The target was mitochondrial Cx9C motif-containing protein 4 from the leotiomyceta fungi, possibly a single domain of it: MPLKNDIATEQPCHSKACAIQDCLAKNNYSEEKCRSQVDALYDCCNAFYEKNGDDATSVSCPKAHLLRLKMKQRSEERQA

The starting binder was a nanobody, numbered here sequentially along its chain: DVQLVESGGGLVQAGGSLGLSCAASGTIVGVFIMGWYRQAPGKQREMVATSDRDGNTNYADSAKGRFTISRDNAKNTVYLQMNSLKPEDTAVYYCNYHILEEDGSIRGYWGQGTQVTVSS

In silico complex, binder last:
Amino acid sequence: MPLKNDIATEQPCHSKACAIQDCLAKNNYSEEKCRSQVDALYDCCNAFYEKNGDDATSVSCPKAHLLRLKMKQRSEERQA
Amino acid sequence: DVQLVESGGGLVQAGGSLGLSCAASGTIVGVFIMGWYRQAPGKQREMVATSDRDGNTNYADSAKGRFTISRDNAKNTVYLQMNSLKPEDTAVYYCNYHILEEDGSIRGYWGQGTQVTVSS
Repeated sequence: MPLKNDIATEQPCHSKACAIQDCLAKNNYSEEKCRSQVDALYDCCNAFYEKNGDDATSVSCPKAHLLRLKMKQRSEERQA
Repeated sequence: DVQLVESGGGLVQAGGSLGLSCAASGTIVGVFIMGWYRQAPGKQREMVATSDRDGNTNYADSAKGRFTISRDNAKNTVYLQMNSLKPEDTAVYYCNYHILEEDGSIRGYWGQGTQVTVSS
């Protein structure tokens, strides 16, 4: 599956959403096995908001403040 | 909360056709994968068809050529058109969605199931 620069070209973060879909399909739709792909989406969405402002929207991204709370929660889980 | 509502099941004669639909309700950021599974009595649940956000589809060998999955992203609805039905297609059919929620969580949801019975 070809990957493109999602921030500037089509739907923001589309390629990261595709990676989650691929991971789910390969892993019998287990969300737990696809956490790294989810974290990559979060990183992409955060960069999107840093560039375009927190009021921007993308169908692949949660709202900016919820995204940042979830990213912090995920970071704390990894260090535990 | 997201809820899946299935419809379209019933009794049909062998060789006949039946259309299933499954609509998602609730606040949804996006749907990654929609799919149909089925479970006959005494058997494990099996995948029938899936569709991703880009329209890529995957079918079980038993469904290829007879069943068609489609989706309406504006309505968050997935359809399964079943043609040339056989008695071995008799099962409870479940839809399954993987959804990105407002809080950034990705969760899988299952419908309650709809019975499809194919008489010979």

The site lay across the target's helices and adjoining loops. From the binder's CDR1, F32 rested on target A17, I20 and Q21. From CDR2, R53 and D54 hydrogen-bonded to target S60 and H14, respectively, while CDR3 reached target Y29, E31, V38 and Y42. All structures and binding outcomes here were computed, and none was tested by experiment.

We began with D to T at position 103, in CDR3, and predicted binding deteriorated. The aspartate had only grazed target P62, L66 and K70, yet the mutant could not be placed on the target with confidence. Losing a negative charge near a lysine may have mattered, but such faint contacts did not really explain the result.

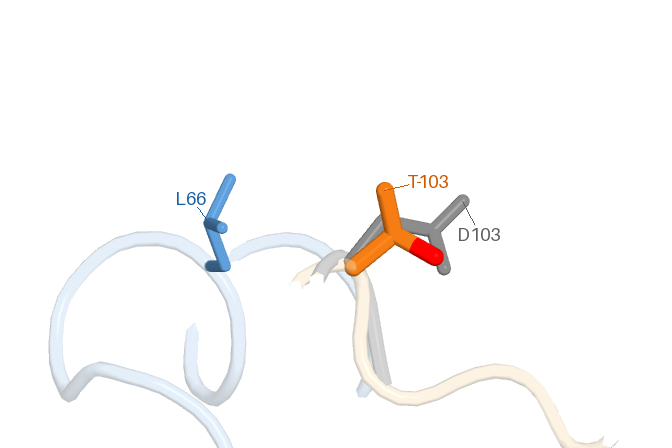
D to T at position 103 beside target L66, with the old side chain gray, the new one orange and target residues blue. Only one of the repeated predictions is pictured each time, with dashes for its possible hydrogen bonds; some don't hold up in repeat predictions, and the text doesn't count them.

Next came D to G at position 52, in CDR2, with G to R at position 108, in CDR3. Per the model, the pair probably left recognition of the target intact. Packing from position 52 onto target Q21 faded, and the arginine only brushed target Y29 and E31, where the glycine backbone had hydrogen-bonded to E31. Elsewhere, binder T50 gained packing and a hydrogen bond with target Y29, and binder E102 formed a backbone hydrogen bond with target K63. Gains and losses may have cancelled, and the starting design remained the running best.

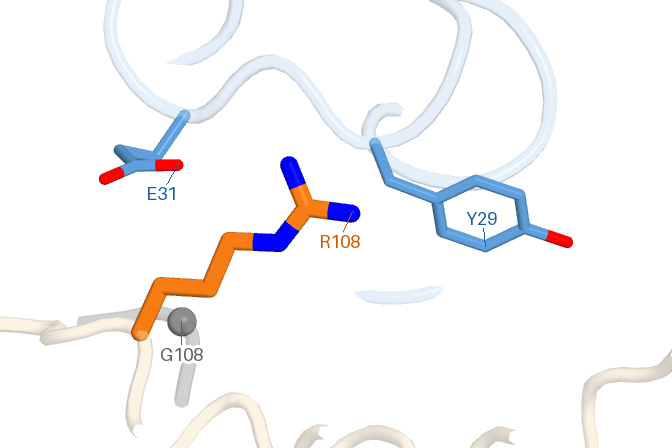
G to R at position 108, with target Y29 and E31.

After L to I at position 100 and D to N at position 103, both in CDR3, predicted affinity stood below that of the running best. The leucine had lain against target S60, and the mutant had no reliable binding mode. Isoleucine branches closer to the backbone and asparagine removes a charge, so either could have been responsible.

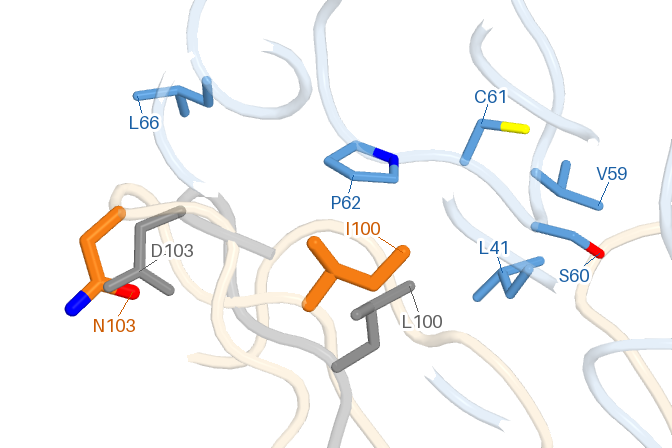
L to I at position 100 and D to N at position 103, with target L41, V59 to P62, and L66.

For G to M at position 104, the computed binding call was a loss. This CDR3 glycine had hydrogen-bonded through its backbone to target Y42, and with methionine the model found no convincing complex. Such a close backbone approach may leave little room for a side chain.

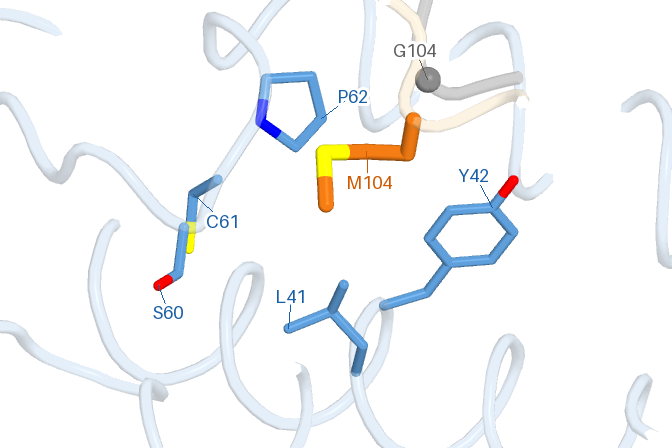
G to M at position 104, with target L41, Y42 and S60 to P62.

The mutant with G to R at position 30, in CDR1, was modelled as a much stronger binder. Glycine had scarcely reached target V59. Arginine lay against target A17 and hydrogen-bonded to H14, Q21 and S60, while packing on target E31 passed from binder H98 to I106. A long side chain tipped with hydrogen-bond donors apparently suited the polar gap between the target's helix and loop. This became the running best.

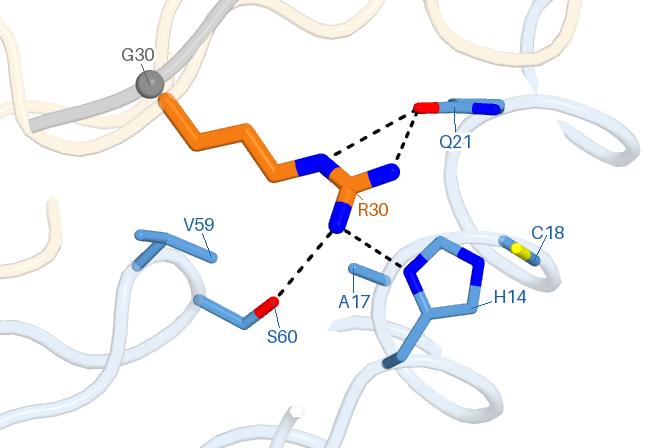
G to R at position 30, with target H14, A17, C18, Q21, V59 and S60.

On that background we had D to N at position 52 with D to T at position 103, and predicted binding worsened. Asparagine still packed on target Q21 but lacked the hydrogen bond that aspartate made in the running best. Position 103 stayed at the fringe of target L66 and K70. Binder R30 also lost its bond to target S60, and binder E102 its salt bridge to target K63. The threonine had already been unfavorable alone, so the asparagine's share was uncertain.

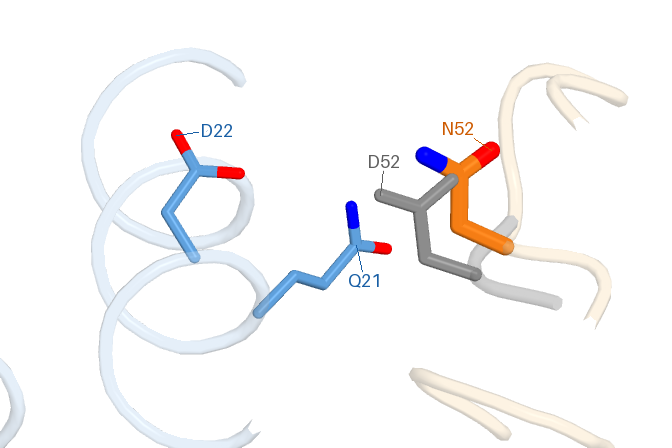
D to N at position 52, with target Q21 and D22.

According to the model, F to L at position 32 probably impaired recognition severely. The CDR1 phenylalanine had covered target A17, I20 and Q21, and the leucine mutant gave no dependable pose. Leucine is also hydrophobic, so the ring's size and flat face may have been what this helix surface needed.

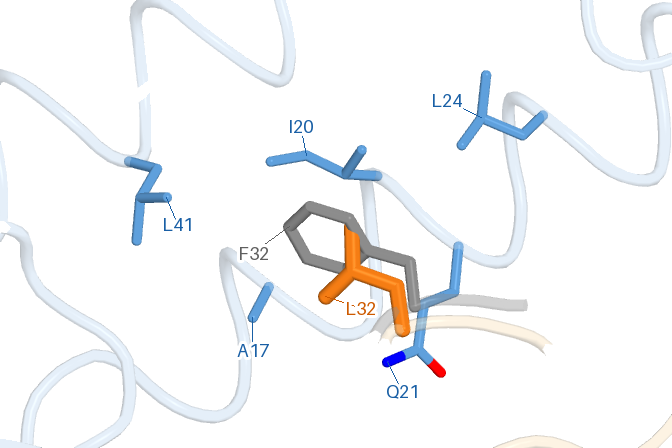
F to L at position 32, with target A17, I20, Q21, L24 and L41.

With G to S at position 108, expected affinity fell far below that of the running best. The glycine backbone had bonded to target E31, and the mutant's placement was uncertain. Simple crowding was a poor explanation, since the much larger arginine had been tolerated here, although in the starting design and alongside glycine at position 52.

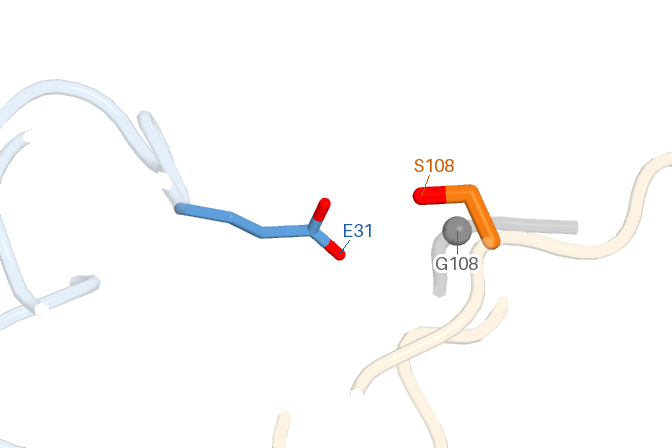
G to S at position 108, with target E31.

The computed call for D to F at position 52 was a large loss. Aspartate had both packed against and hydrogen-bonded to target Q21, whereas phenylalanine yielded no trustworthy complex. Because glycine had been tolerated here in a paired substitution, the ring's bulk seemed a likelier cause than the missing bond alone.

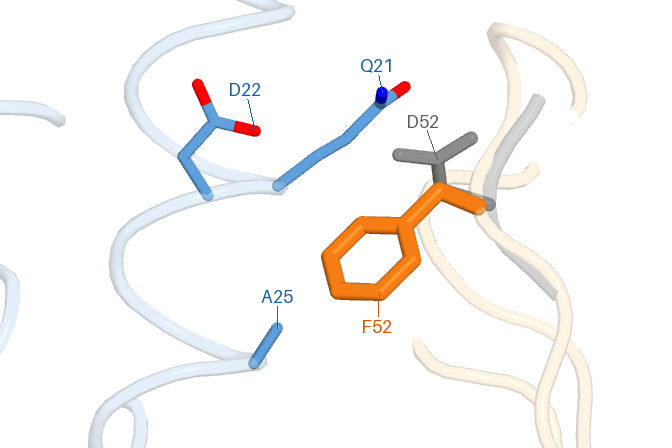
D to F at position 52, laid onto the earlier design's pose, with target Q21, D22 and A25.

The next mutant combined N to K at position 58, in CDR2, with I to V at position 106, in CDR3, and it emerged from modelling as a far stronger binder. Asparagine had made no lasting contact, but the longer lysine reached the backbone of target A25 with a hydrogen bond. Valine kept the packing on target V38 and gave up isoleucine's contacts with I20 and E31. Binder E102 also lost its salt bridge to target K63. The added reach and the smaller hydrophobic group could each have helped, and neither was tried alone. Both were carried forward with R30 as the running best.

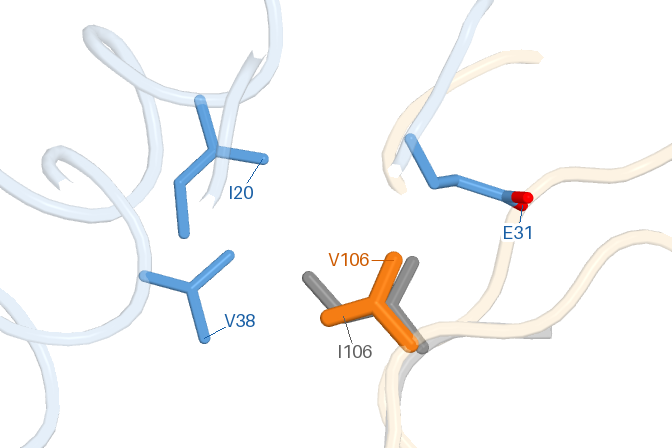
I to V at position 106, with target I20, E31 and V38.

After R to V at position 30, predicted binding deteriorated sharply. Valine merely skimmed target V59 and S60, and the arginine's hydrogen bonds to H14, Q21 and S60 were gone. Binder V29 also left target P62. Binder F32 gained packing on target L24, and the backbone of binder R53 bonded to target Q21, but these evidently could not replace the long polar side chain.

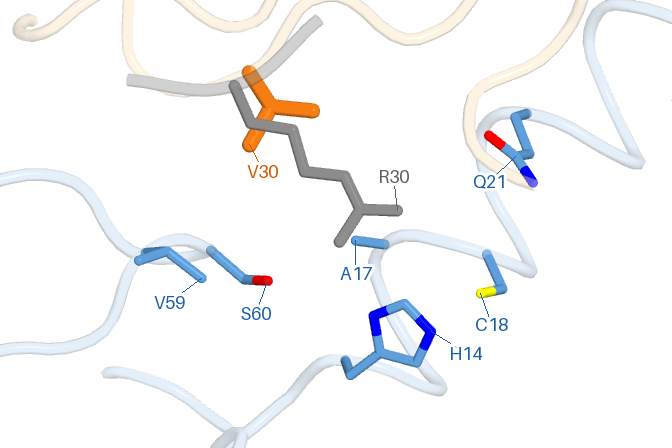
R to V at position 30, with target H14, A17, C18, Q21, V59 and S60.

Per the model, F to S at position 32 with T to S at position 50 probably weakened recognition greatly. Phenylalanine had covered target A17, I20 and Q21, while the CDR2 threonine had packed on and hydrogen-bonded to target Y29. No credible pose remained. Both substitutions removed nonpolar surface, and although losing the ring could have sufficed, their effects were not separated.

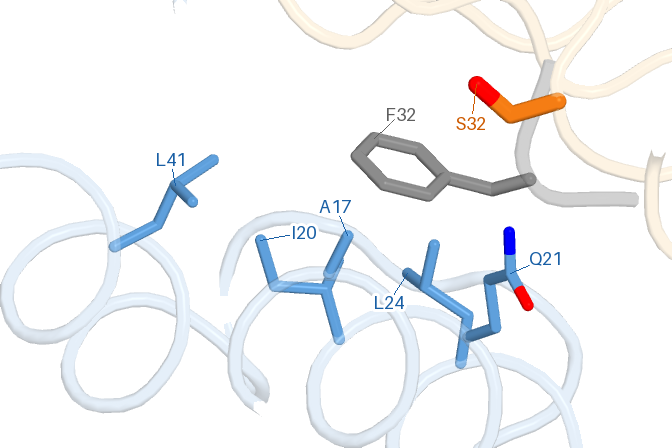
F to S at position 32, with target A17, I20, Q21, L24 and L41.

F to L at position 32 then returned, now with K58 and V106 present, and predicted affinity stood far below that of the running best. This time there was a pose to inspect. Leucine kept the packing on target Q21 but not on A17 or I20. Binder V29 came off target C61 and P62, and binder R30 lost its bond to target H14 while gaining packing on V59. The ring therefore seemed to help seat its CDR1 neighbors as well.

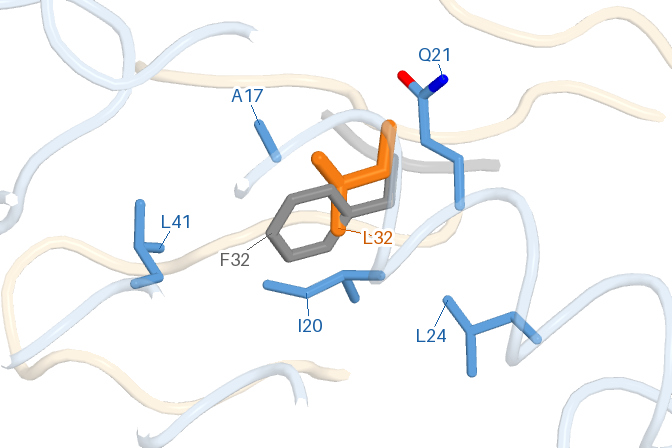
F to L at position 32, with target A17, I20, Q21, L24 and L41.

For L to I at position 100 with G to L at position 104, the computed call was a heavy loss. L100 had by now been resting on target P62, with the G104 backbone still bonded to target Y42. The mutant could not be positioned reliably. This agreed with the earlier suggestion of tight space at position 104, though the isoleucine may have contributed.

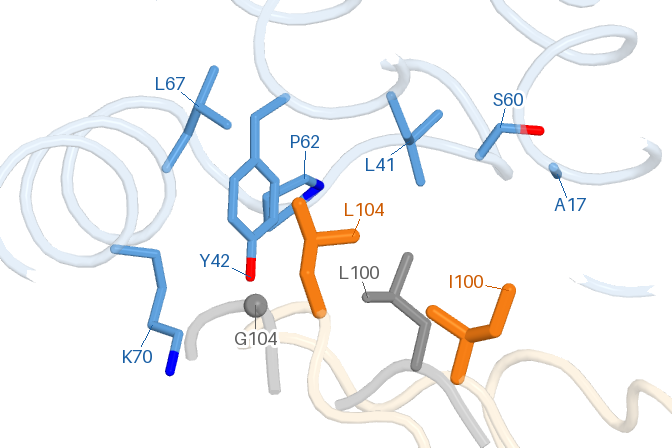
L to I at position 100 and G to L at position 104, with target A17, L41, Y42, S60, P62, L67 and K70.

The mutant with R to I at position 30 and R to Y at position 53 appeared a much weaker binder in the model. Isoleucine made only glancing contact with target A17, V59 and S60, without the arginine's hydrogen bonds. In CDR2, where R53 had hardly met target Q21, tyrosine packed on H14 and bonded to Q21 through its backbone. Binder V29 and F32 gained packing on target S60 and L24, respectively, but binder I33 left target Q21 and L24, and binder T50 lost its bond to target Y29. The loss of R30 was a plausible cause, leaving the tyrosine's own effect unknown.

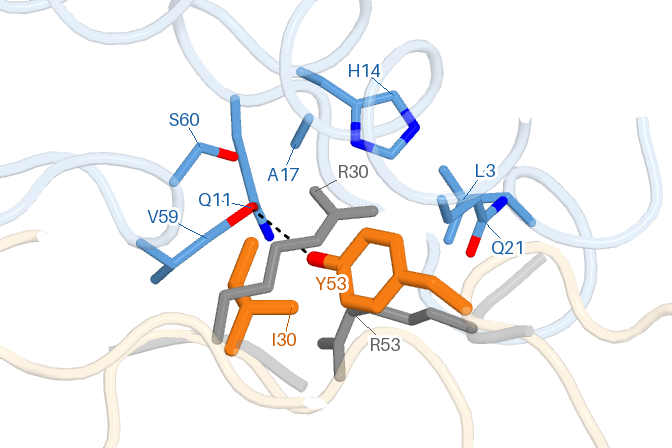
R to I at position 30 and R to Y at position 53, with target L3, Q11, H14, A17, Q21, V59 and S60.

With E to L at position 102, in CDR3, predicted binding declined steeply. Glutamate had packed on target L66, and the mutant had no well-defined pose. That contact did not explain the result, since leucine might have been expected to suit it. The negative charge near target K63 may have mattered even without a steady salt bridge.

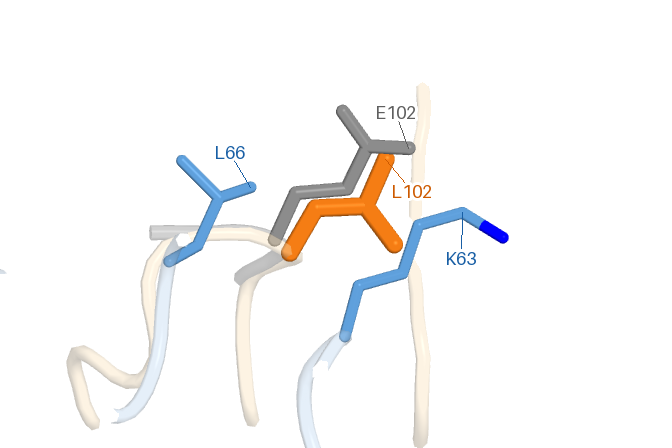
E to L at position 102, with target K63 and L66.

By the model's account, R to P at position 30 with D to G at position 103 probably damaged recognition badly. No confident complex was found. Proline could not supply the arginine's bonds to target H14, Q21 and S60, and it restricts the backbone. Glycine removed a charge at the edge of target L66 and K70 and may have loosened CDR3. Either substitution could have contributed.

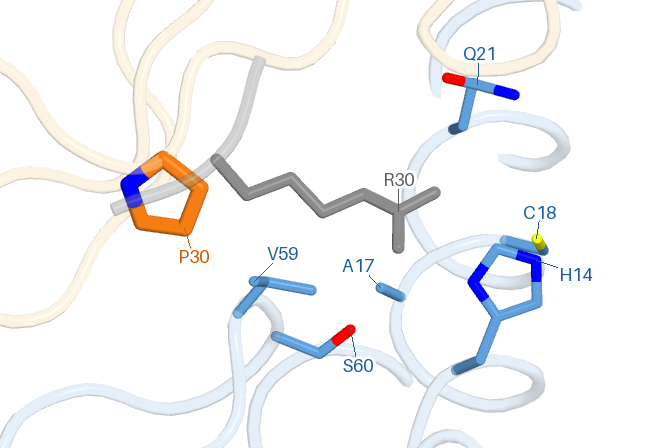
R to P at position 30, with target H14, A17, C18, Q21, V59 and S60.

After F to N at position 32 with D to V at position 54, in CDR2, expected affinity lay far below that of the running best. The ring had covered target A17, I20 and Q21, and the aspartate had by then been hydrogen-bonding to Q21. The model could not settle on a pose. A polar group now stood where nonpolar packing had been, and the reverse at position 54, so neither could be blamed alone.

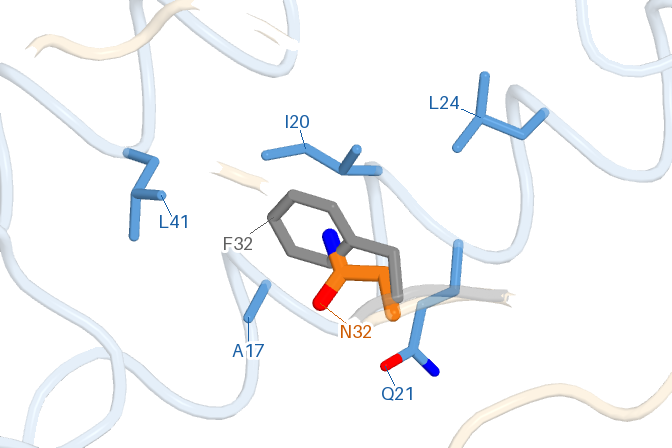
F to N at position 32, laid onto the earlier design's pose, with target A17, I20, Q21, L24 and L41.

The best design overall carried G to R at position 30, N to K at position 58 and I to V at position 106. It had a confidently modelled interface and was predicted to bind far better than the start: DVQLVESGGGLVQAGGSLGLSCAASGTIVRVFIMGWYRQAPGKQREMVATSDRDGNTKYADSAKGRFTISRDNAKNTVYLQMNSLKPEDTAVYYCNYHILEEDGSVRGYWGQGTQVTVSS

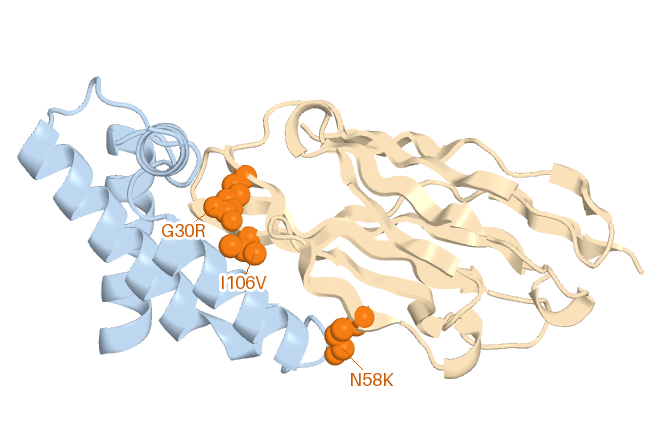
The whole final complex, with the target pale blue, the binder pale orange and the side chains that differ from the start as orange spheres.

So what did this target want? Above all, the predictions favored two CDR1 side chains on the helix around target Q21: arginine at position 30, long and polar enough to link target H14, Q21 and S60, and phenylalanine at position 32, broad enough to cover target A17 and I20. They also favored lysine at position 58, reaching the backbone of target A25, together with valine at position 106 on target V38, though only as a pair.

Around these, the preferred design kept binder I33, T50 and H98 against target Y29, and aspartates at positions 52 and 54 beside target Q21. In CDR3 it kept L100 on target P62, acidic residues at positions 102 and 103, and glycines at positions 104 and 108, whose backbones met target Y42 and E31.

The predictions argued against short hydrophobic residues at position 30, smaller side chains at 32, a bulky ring at 52, large side chains at 104 and serine at 108. They also argued against giving up the CDR3 acids, even where their contacts looked slight.